This site on a helix-turn-helix domain protein from Planctomycetota posed a problem of mixed polarity. Lysines and arginines, spread over helix, strand and loop, shared the surface with an aspartate, two asparagines and only a few hydrophobic side chains. A binder had to make up for the water it displaced from these groups. The binder here was an antibody Fv, with VH and VL each numbered sequentially along the chain shown. All structures and outcomes below came from computation, and none from a binding measurement.

Target sequence: MALQNNSNSNEKTWPARPKNFPDLMTPTEAAMFLRLDQTGHTPKSAKRTLNYWRDNGFLNATKYARRVWFLKQELEKFLHKKTES

Starting Fv: VH: EVQLQESGPSLVKPSQTLSLTCSVTGDSVTRGYWSWIRKFPGNKLEYMGYINPSGSTSYHPSLKSRISITRDTSKNQYYLQLNSVTTEDTATYYCARTGYDYWGQGTSVTVSS VL: DIVLTQSPATLSVTPGDSVSLSCRASQSVSSYLHWYQQKSHESPRLLIKYTDERASGIPSRFSGSGSGTDFTLSINSVETEDFGMYFCQQSGGDPYTFGGGTKLEIK

Here is the predicted structure of the unmutated complex.
């Protein structure tokens, strides 16, 4: 395991999981919130999965401060829709 | 299979409102980002705006005072209104779904007296 | 607004040549950069989405690369059906914007 500065270059390894997820998440944080880091995804493939969900209207992103973010509330809504009723 | 089809007038007089309809089959207009894009003479493309899954819109700043994108989920259609048109609005207008290769055939609109 | 600057404006090549088309963003769009082809009298055709993901049905001679502000569309061994206009488009910020296009033409 290489020890690296935790930059936003997530092509090969996941950064440490946050102990507390913020209300406004980067794509990498959103992927870990959804536990994609624990389902066999690389950081790159997880971002592609988030893009797929956005493109199909399953998940809304927030564009703010020149970046793409995900609100915790939107991720929770997404998980609720995935829950059998 | 998803299909998009533009409909509306081919000729509009200056100062009038251009109204176009995009009819969608094979997918719901409540899923994804549904866009209006136009091509000017000279092969320049302009992303006019979109409506997202929540019904929120985003518009090109140069059009913000004149443009409206809306949808009717019961008819599975979305619409473009462009107010106060001038000859500079002459273009081919496309409806499209962002992120997929789903485009209408385009409709040519001429703004002329 | 995020301005996308495409270069060159025109690229004249012989079938069989390999080419690269540039798209530079005025600010970072992360990986949210897409490439379209448009031939005369046709609707635009999505080639590459999210920097490097080929759209369905796109031949492997098309590839994309880059990140942030600097993006490239590569066409390995240009075929006669590849001539036409190429546009980049970003979805990293609102409003979405297109580049001015690169015309790929036969030499």
């Amino acid at each position: 395991m290489a020890l690296q500065n935790n930059s936003n270059s997530n092509e090969k390894t996941w950064p440490a999981r946050p102990k507390n997820f913020p209300d406004l998440m980067t794509p990498t944080e959103a992927a870990m919130f959804l536990r994609l880091d624990q389902t066999g995804h690389t950081p790159k493939s997880a971002k592609r999965t988030l893009n797929y969900w956005r493109d199909n209207g399953f998940l809304n992103a927030t564009k703010y401060a020149r970046r793409v973010w995900f609100l915790k509330q939107e991720l929770e809504k997404f998980l609720h829709k995935k829950t059998e009723s | 299979e998803v299909q998009l089809q533009e409909s509306g007038p081919s000729l509009v007089k200056p100062s009038q409102t251009l109204s176009l309809t995009c009819s969608v089959t094979g997918d719901s207009v409540t899923r994804g980002y549904w866009s209006w894009i136009r091509k000017f003479p000279g092969n320049k493309l302009e992303y006019m705006g979109y409506i997202n899954p929540s019904g929120s819109t985003s518009y090109h700043p140069s059009l913000k005072s004149r443009i409206s994108i809306t949808r009717d989920t019961s008819k599975n259609q979305y619409y473009l209104q462009l107010n106060s048109v001038t000859t500079e609005d002459t273009a081919t207008y496309y409806c499209a779904r962002t992120g997929y290769d789903y485009w209408g055939q385009g409709t040519s609109v001429t703004v002329s007296s | 607004d995020i301005v996308l600057t495409q270069s060159p404006a025109t690229l004249s090549v012989t079938p069989g040549d390999s080419v690269s088309l540039s798209c530079r963003a005025s600010q970072s769009v992360s990986s949210y950069l897409h490439w379209y082809q448009q031939k005369s009298h046709e609707s635009p055709r999505l080639l590459i989405k999210y920097t490097d993901e080929r759209a369905s049905g796109i031949p492997s001679r098309f590839s994309g690369s880059g990140s942030g502000t600097d993006f490239t569309l590569s066409i390995n061994s240009v075929e006669t059906e590849d001539f036409g206009m190429y546009f980049c488009q970003q979805s990293g910020g609102d409003p979405y914007t297109f580049g001015g296009g690169t015309k790929l033409e036969i030499k």

In the starting model, VL Y50, VH R97 and VH Y100 gathered around the target's helical D55 and N56. Target K63, on a strand, met VH Y50, VL D94 and VL Y96, while VL D52 paired with target K44 and R48. VL Q27 reached target R66, VL Y32 lay against target V68, and VH P53 rested on target G57. Each candidate was compared with the parent, the best design up to that point.

## Candidate 1: VH S54Y

VH S54Y was predicted to bind worse than the parent. The serine in CDR-H2 had only grazed target N60, and with tyrosine the complex could not be modelled with confidence. A large ring may have been hard to accommodate there, though so faint a contact did not establish the cause.

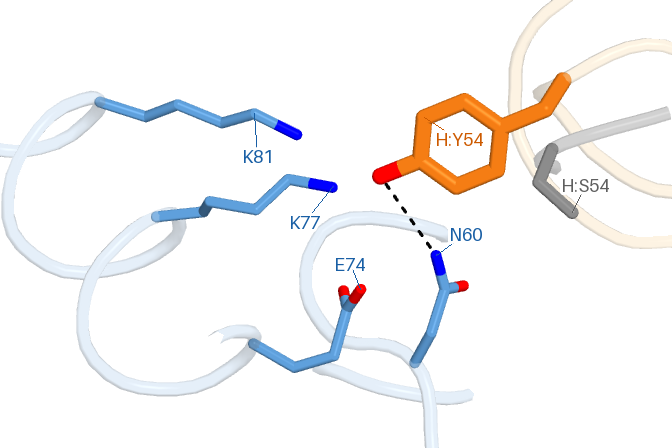
VH S54Y near target N60, E74, K77 and K81, with the old side chain in gray, the new one in orange and target residues in blue. Throughout, dashed lines are the polar contacts of just the one model drawn; some don't hold up in repeat predictions, and the text doesn't count them.

## Candidate 2: VH G32R

With VH G32R, predicted affinity fell. This CDR-H1 glycine had lightly touched target R54 through G57, where the helix gives way to a loop. Arginine might in principle have paired with target D55, but no reliable pose emerged. Its bulk, or its charge near target R54, could have been responsible.

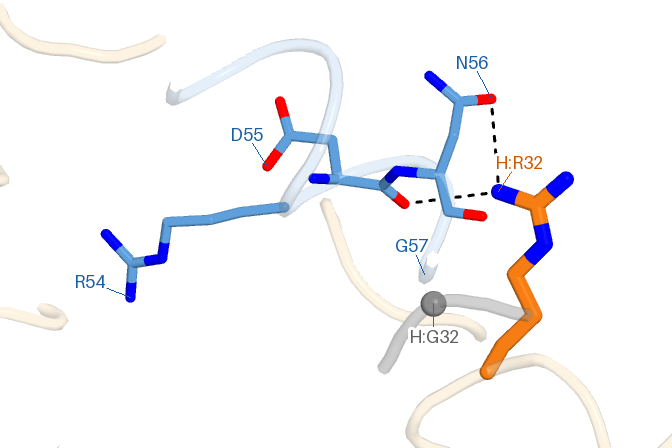
VH G32R beside target R54, D55, N56 and G57.

## Candidate 3: VH R31Q

VH R31Q was expected to hurt binding badly. The CDR-H1 arginine had made only glancing contact with target N56, G57 and F58, yet the shorter, neutral glutamine left the binding mode uncertain. Those contacts did not explain so large a loss.

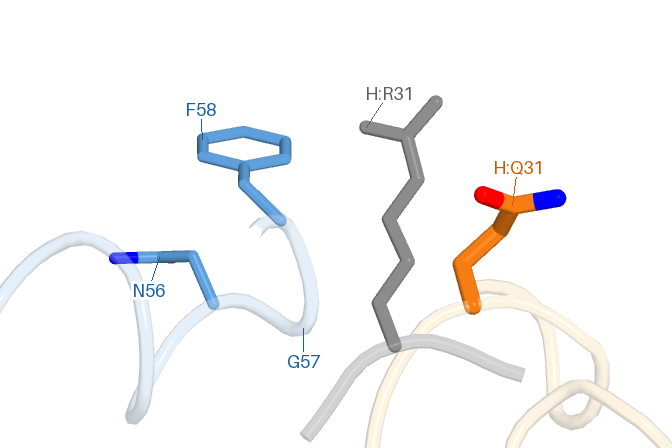
VH R31Q laid onto the parent's pose, with target N56, G57 and F58.

## Candidate 4: VH G32Y

The VH G32Y candidate was predicted to bind worse. Tyrosine replaced the glycine that skirted target R54 through G57 and, like arginine, gave no dependable pose. Since a charged and an aromatic side chain both lost ground, the position probably needed glycine's small size or its backbone freedom.

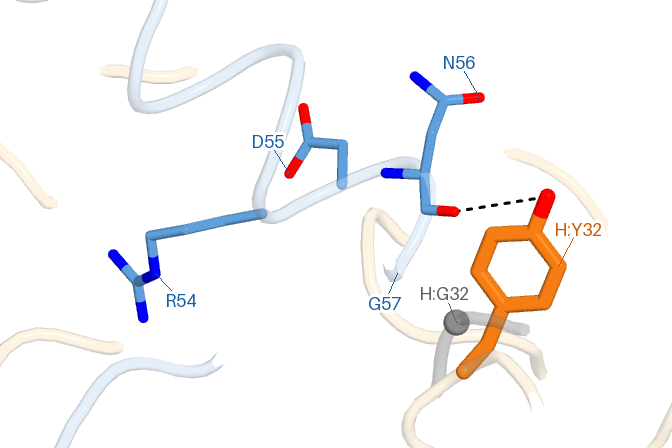
VH G32Y alongside target R54, D55, N56 and G57.

## Candidate 5: VH Y100W

Predicted affinity fell sharply with VH Y100W. The CDR-H3 tyrosine had lain against target D55 and N56 and hydrogen bonded to N56. Tryptophan kept an aromatic face, but the resulting complex was too uncertain to interpret. Its wider double ring may not have fitted against the helix.

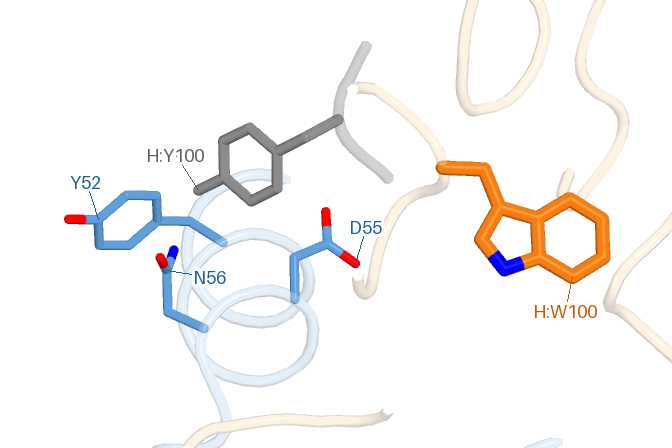
VH Y100W overlaid on the parent's pose, with target Y52, D55 and N56.

## Candidate 6: VH Y50F

VH Y50F was predicted to bind far worse. In CDR-H2, the tyrosine had formed a hydrogen bond with target K63. Phenylalanine removed only the hydroxyl, and the Fv could no longer be placed with confidence. This suggested that the lysine's charged tip needed a polar partner here, which a bare ring could not supply.

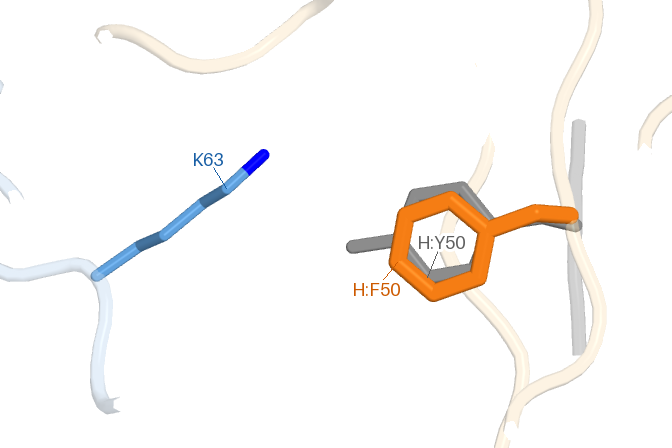
VH Y50F next to target K63.

## Candidate 7: VH R97T

For VH R97T, the model predicted a steep fall in affinity. The arginine at the base of CDR-H3 had hydrogen bonded to the backbone of target D55, and the threonine variant had no trustworthy pose. Carbonyls near the end of a helix suit a positively charged donor, and threonine probably lacked the reach to replace it.

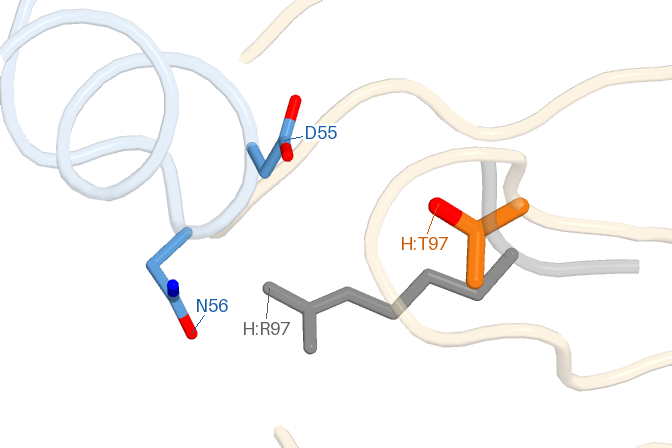
VH R97T with target D55 and N56.

## Candidate 8: VL E53R

VL E53R was expected to hurt binding severely. The CDR-L2 glutamate had only brushed target R48, but it sat next to VL D52, which formed salt bridges with target K44 and R48. The arginine variant did not settle into a convincing pose. Repulsion was a likely reason, since the mutation brought positive charge to an already basic stretch of helix.

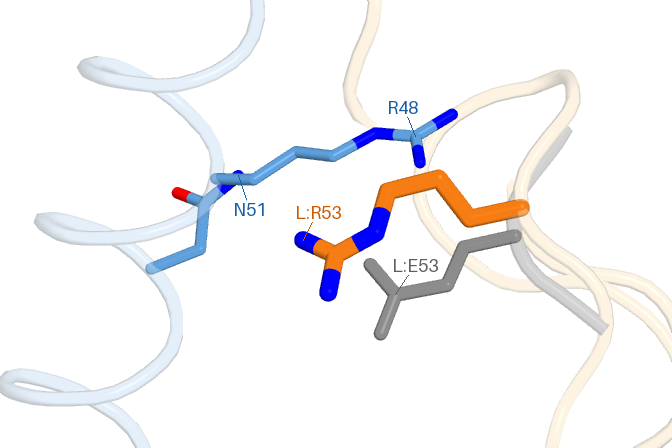
VL E53R superimposed on the parent's pose, with target R48 and N51.

## Candidate 9: VH G99L

VH G99L lowered predicted affinity. The CDR-H3 glycine had been in marginal contact with target D55, and with leucine the placement of the Fv became doubtful. A branched hydrocarbon offers a carboxylate no hydrogen bond, and it may also have crowded the loop or restricted its shape.

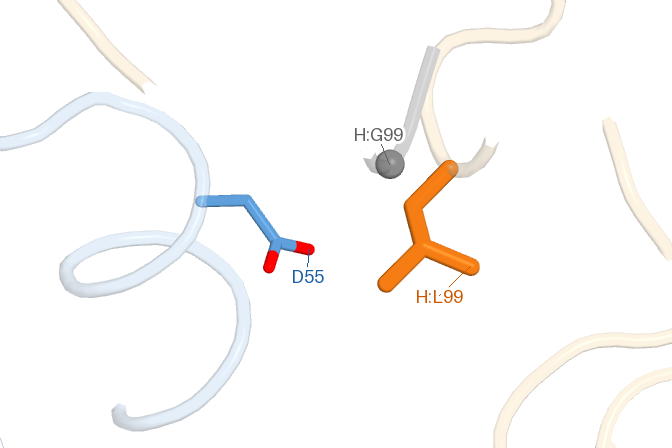
VH G99L near target D55.

## Candidate 10: VL S28Q

VL S28Q left predicted affinity essentially unchanged. Serine and glutamine at this CDR-L1 position both made only fleeting contact with target R66. The longer side chain found no new partner, and the starting design remained the parent.

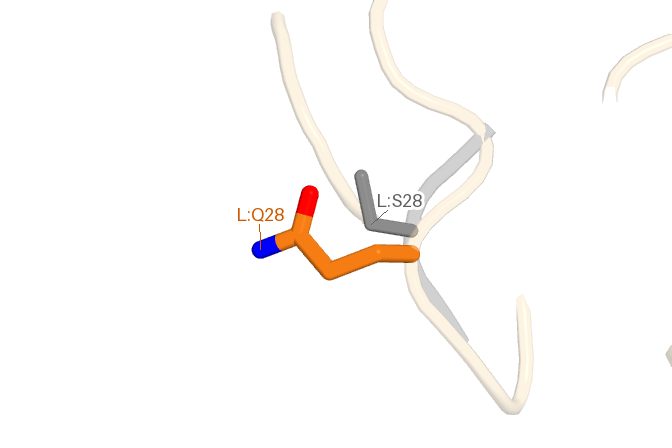
VL S28Q, with no target residue close enough to be drawn.

## Candidate 11: VH Y33F

With VH Y33F, the Fv was predicted to bind much worse. The CDR-H1 tyrosine had scarcely touched target R54, yet removing its hydroxyl left no credible pose. The hydroxyl may have supported the antibody's own loops or suited the polar surroundings, but the target contacts did not account for the result.

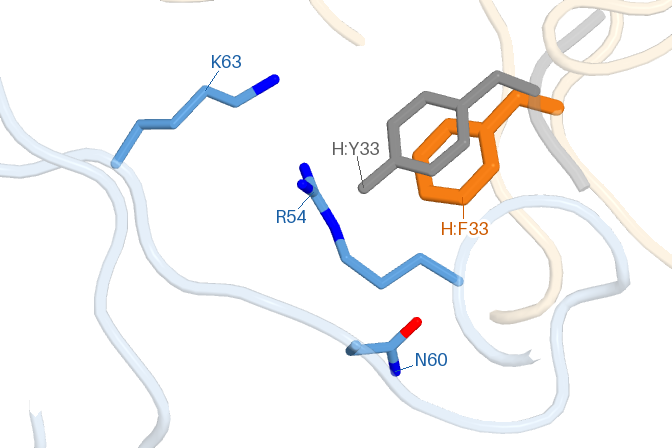
VH Y33F laid onto the parent's pose, with target R54, N60 and K63.

## Candidate 12: VL Y50R

VL Y50R brought a large fall in predicted affinity. This CDR-L2 tyrosine had rested on target N51 and D55 and hydrogen bonded to D55. Although arginine can pair with aspartate, the variant's pose was unresolved. It probably lost the ring's fit against the helix, and its charge may have been unwelcome near target R48.

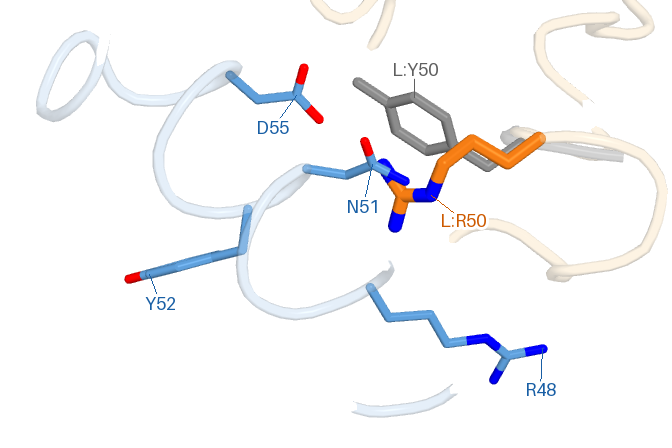
VL Y50R overlaid on the parent's pose, with target R48, N51, Y52 and D55.

## Candidate 13: VH Y100P

VH Y100P was predicted to bind about as well as the parent, and was not kept. Proline held no steady contact with the target, giving up both the packing on target D55 and N56 and the hydrogen bond to N56. The tyrosine's contacts therefore seemed dispensable, unless proline compensated by stiffening CDR-H3. The loss with tryptophan now looked more like a matter of excess bulk.

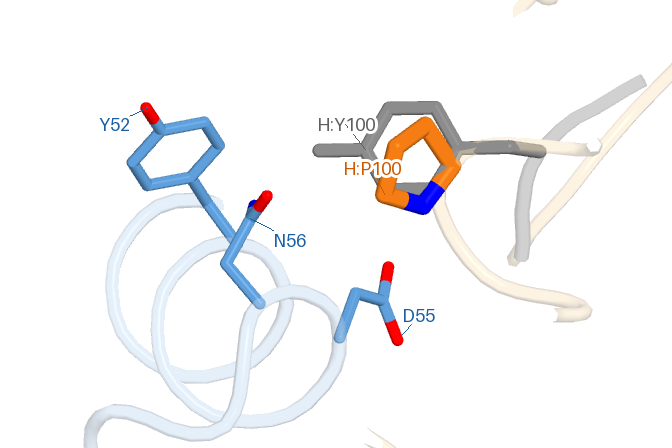
VH Y100P beside target Y52, D55 and N56.

## Candidate 14: VL Q27W

Predicted affinity rose with VL Q27W. The CDR-L1 glutamine had hydrogen bonded to target R66, whereas tryptophan packed against that loop residue. An indole offers a broad, electron-rich face to arginine's flat cationic group, which plausibly outweighed an exposed hydrogen bond. This candidate became the parent.

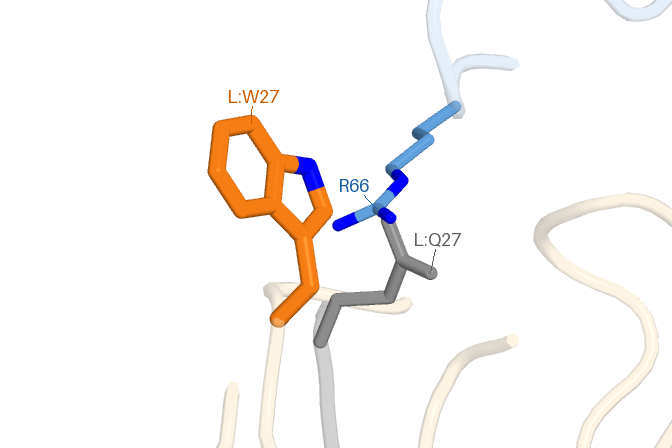
VL Q27W with target R66.

## Candidate 15: VL D94N

VL D94N, made on the parent carrying VL W27, was expected to hurt binding. The CDR-L3 aspartate had both packed against target K63 and formed a salt bridge with it. Asparagine kept the packing, and VL Y96 gained packing on the same lysine, but the salt bridge disappeared. Because the two side chains are nearly the same shape, the loss pointed to charge.

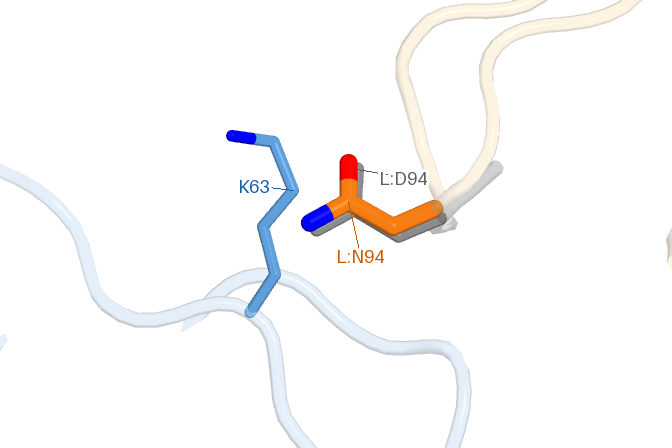
VL D94N next to target K63.

## Candidate 16: VH Y50Q

The VH Y50Q candidate was predicted to bind worse than the parent. Glutamine made only faint contact with target K63, to which tyrosine had hydrogen bonded, and new packing between VL Y96 and that lysine did not make up the difference. With phenylalanine also disfavored, the position appeared to need a polar group held at tyrosine's full reach.

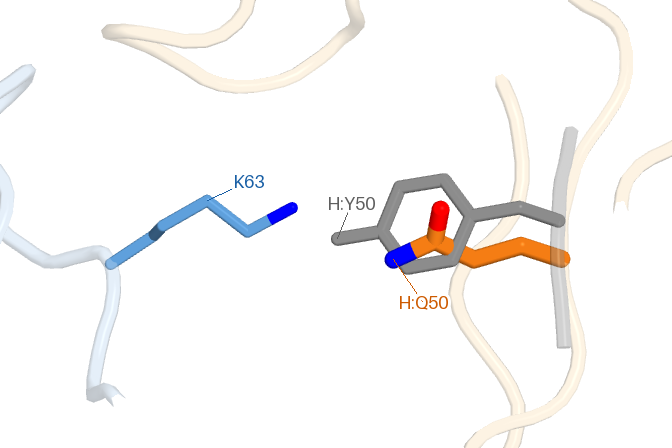
VH Y50Q near target K63.

## Candidate 17: VH T98Q

VH T98Q was expected to help binding. The CDR-H3 threonine had no consistent contact with the target, while glutamine hydrogen bonded to target D55. Its extra length apparently brought an amide donor within range of a residue already held by VH R97 and VL Y50. The mutation joined VL Q27W in the new parent.

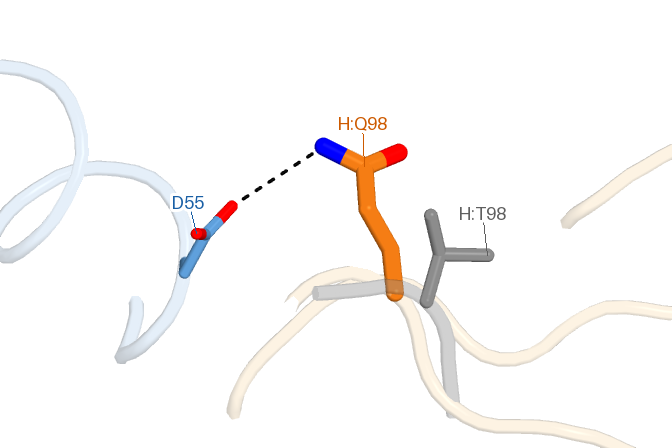
VH T98Q with target D55.

## Candidate 18: VL G93D

With VL G93D, the Fv was predicted to bind better. The CDR-L3 glycine had made no lasting target contact, but aspartate packed against target R66 and formed a salt bridge with it. The arginine now had an acidic partner as well as the ring of VL W27, two interactions that likely complemented each other. The mutation was kept.

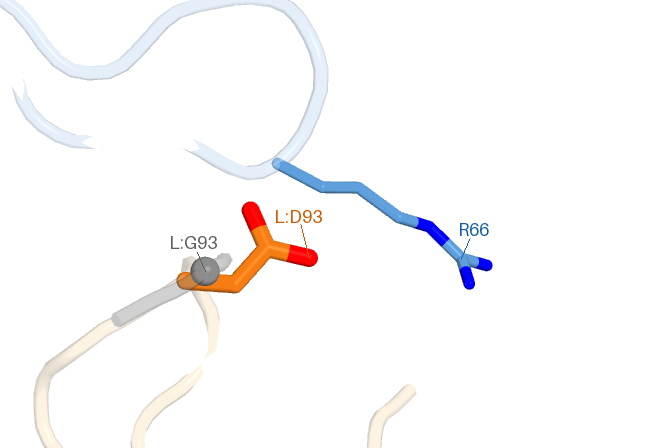
VL G93D beside target R66.

## The resulting design

The best design carried VH T98Q, VL Q27W and VL G93D. It was predicted to bind far better than the starting Fv, although its modelled interface was only moderately confident. In that model VL E53 also formed a salt bridge with target R48, and VH Y100 contacted target N56 but no longer packed on D55.

Final Fv: VH: EVQLQESGPSLVKPSQTLSLTCSVTGDSVTRGYWSWIRKFPGNKLEYMGYINPSGSTSYHPSLKSRISITRDTSKNQYYLQLNSVTTEDTATYYCARQGYDYWGQGTSVTVSS VL: DIVLTQSPATLSVTPGDSVSLSCRASWSVSSYLHWYQQKSHESPRLLIKYTDERASGIPSRFSGSGSGTDFTLSINSVETEDFGMYFCQQSGDDPYTFGGGTKLEIK

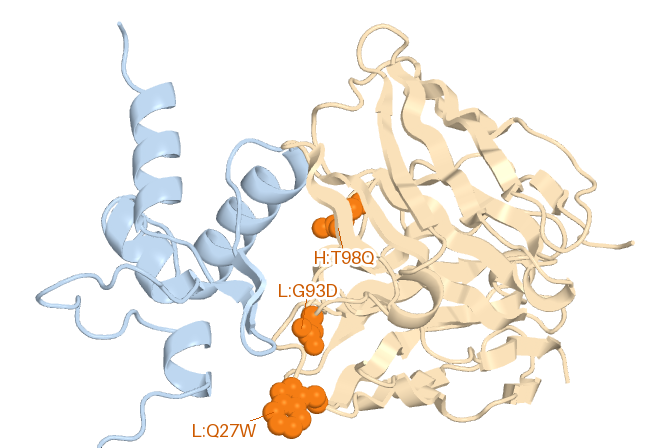
The whole final complex, with the target in pale blue, the binder in pale orange and the side chains that differ from the start as orange spheres.

## What the predictions favored

The predictions favored meeting the target's basic residues with acids and aromatic rings. Target K63 was best served by an aspartate at VL 94 and a tyrosine at VH 50, with VL Y96 adding a hydrogen bond. Target R66 favored tryptophan at VL 27 and aspartate at VL 93. Target K44 and R48 were met by the acidic pair VL D52 and E53, although only the latter was varied. Target D55 favored well-placed hydrogen bond donors: tyrosine at VL 50, glutamine at VH 98 and, for its backbone, arginine at VH 97.

VH R31 and Y33 were worth preserving despite their sparse contacts, whereas glutamine at VL 28 and proline at VH 100 were tolerated without predicted gain. The changes to avoid were arginine at VL 50 or 53 near the basic helix, loss of the charge or the VH Y50 hydroxyl facing target K63, and added bulk at VH 32, 54, 99 or 100.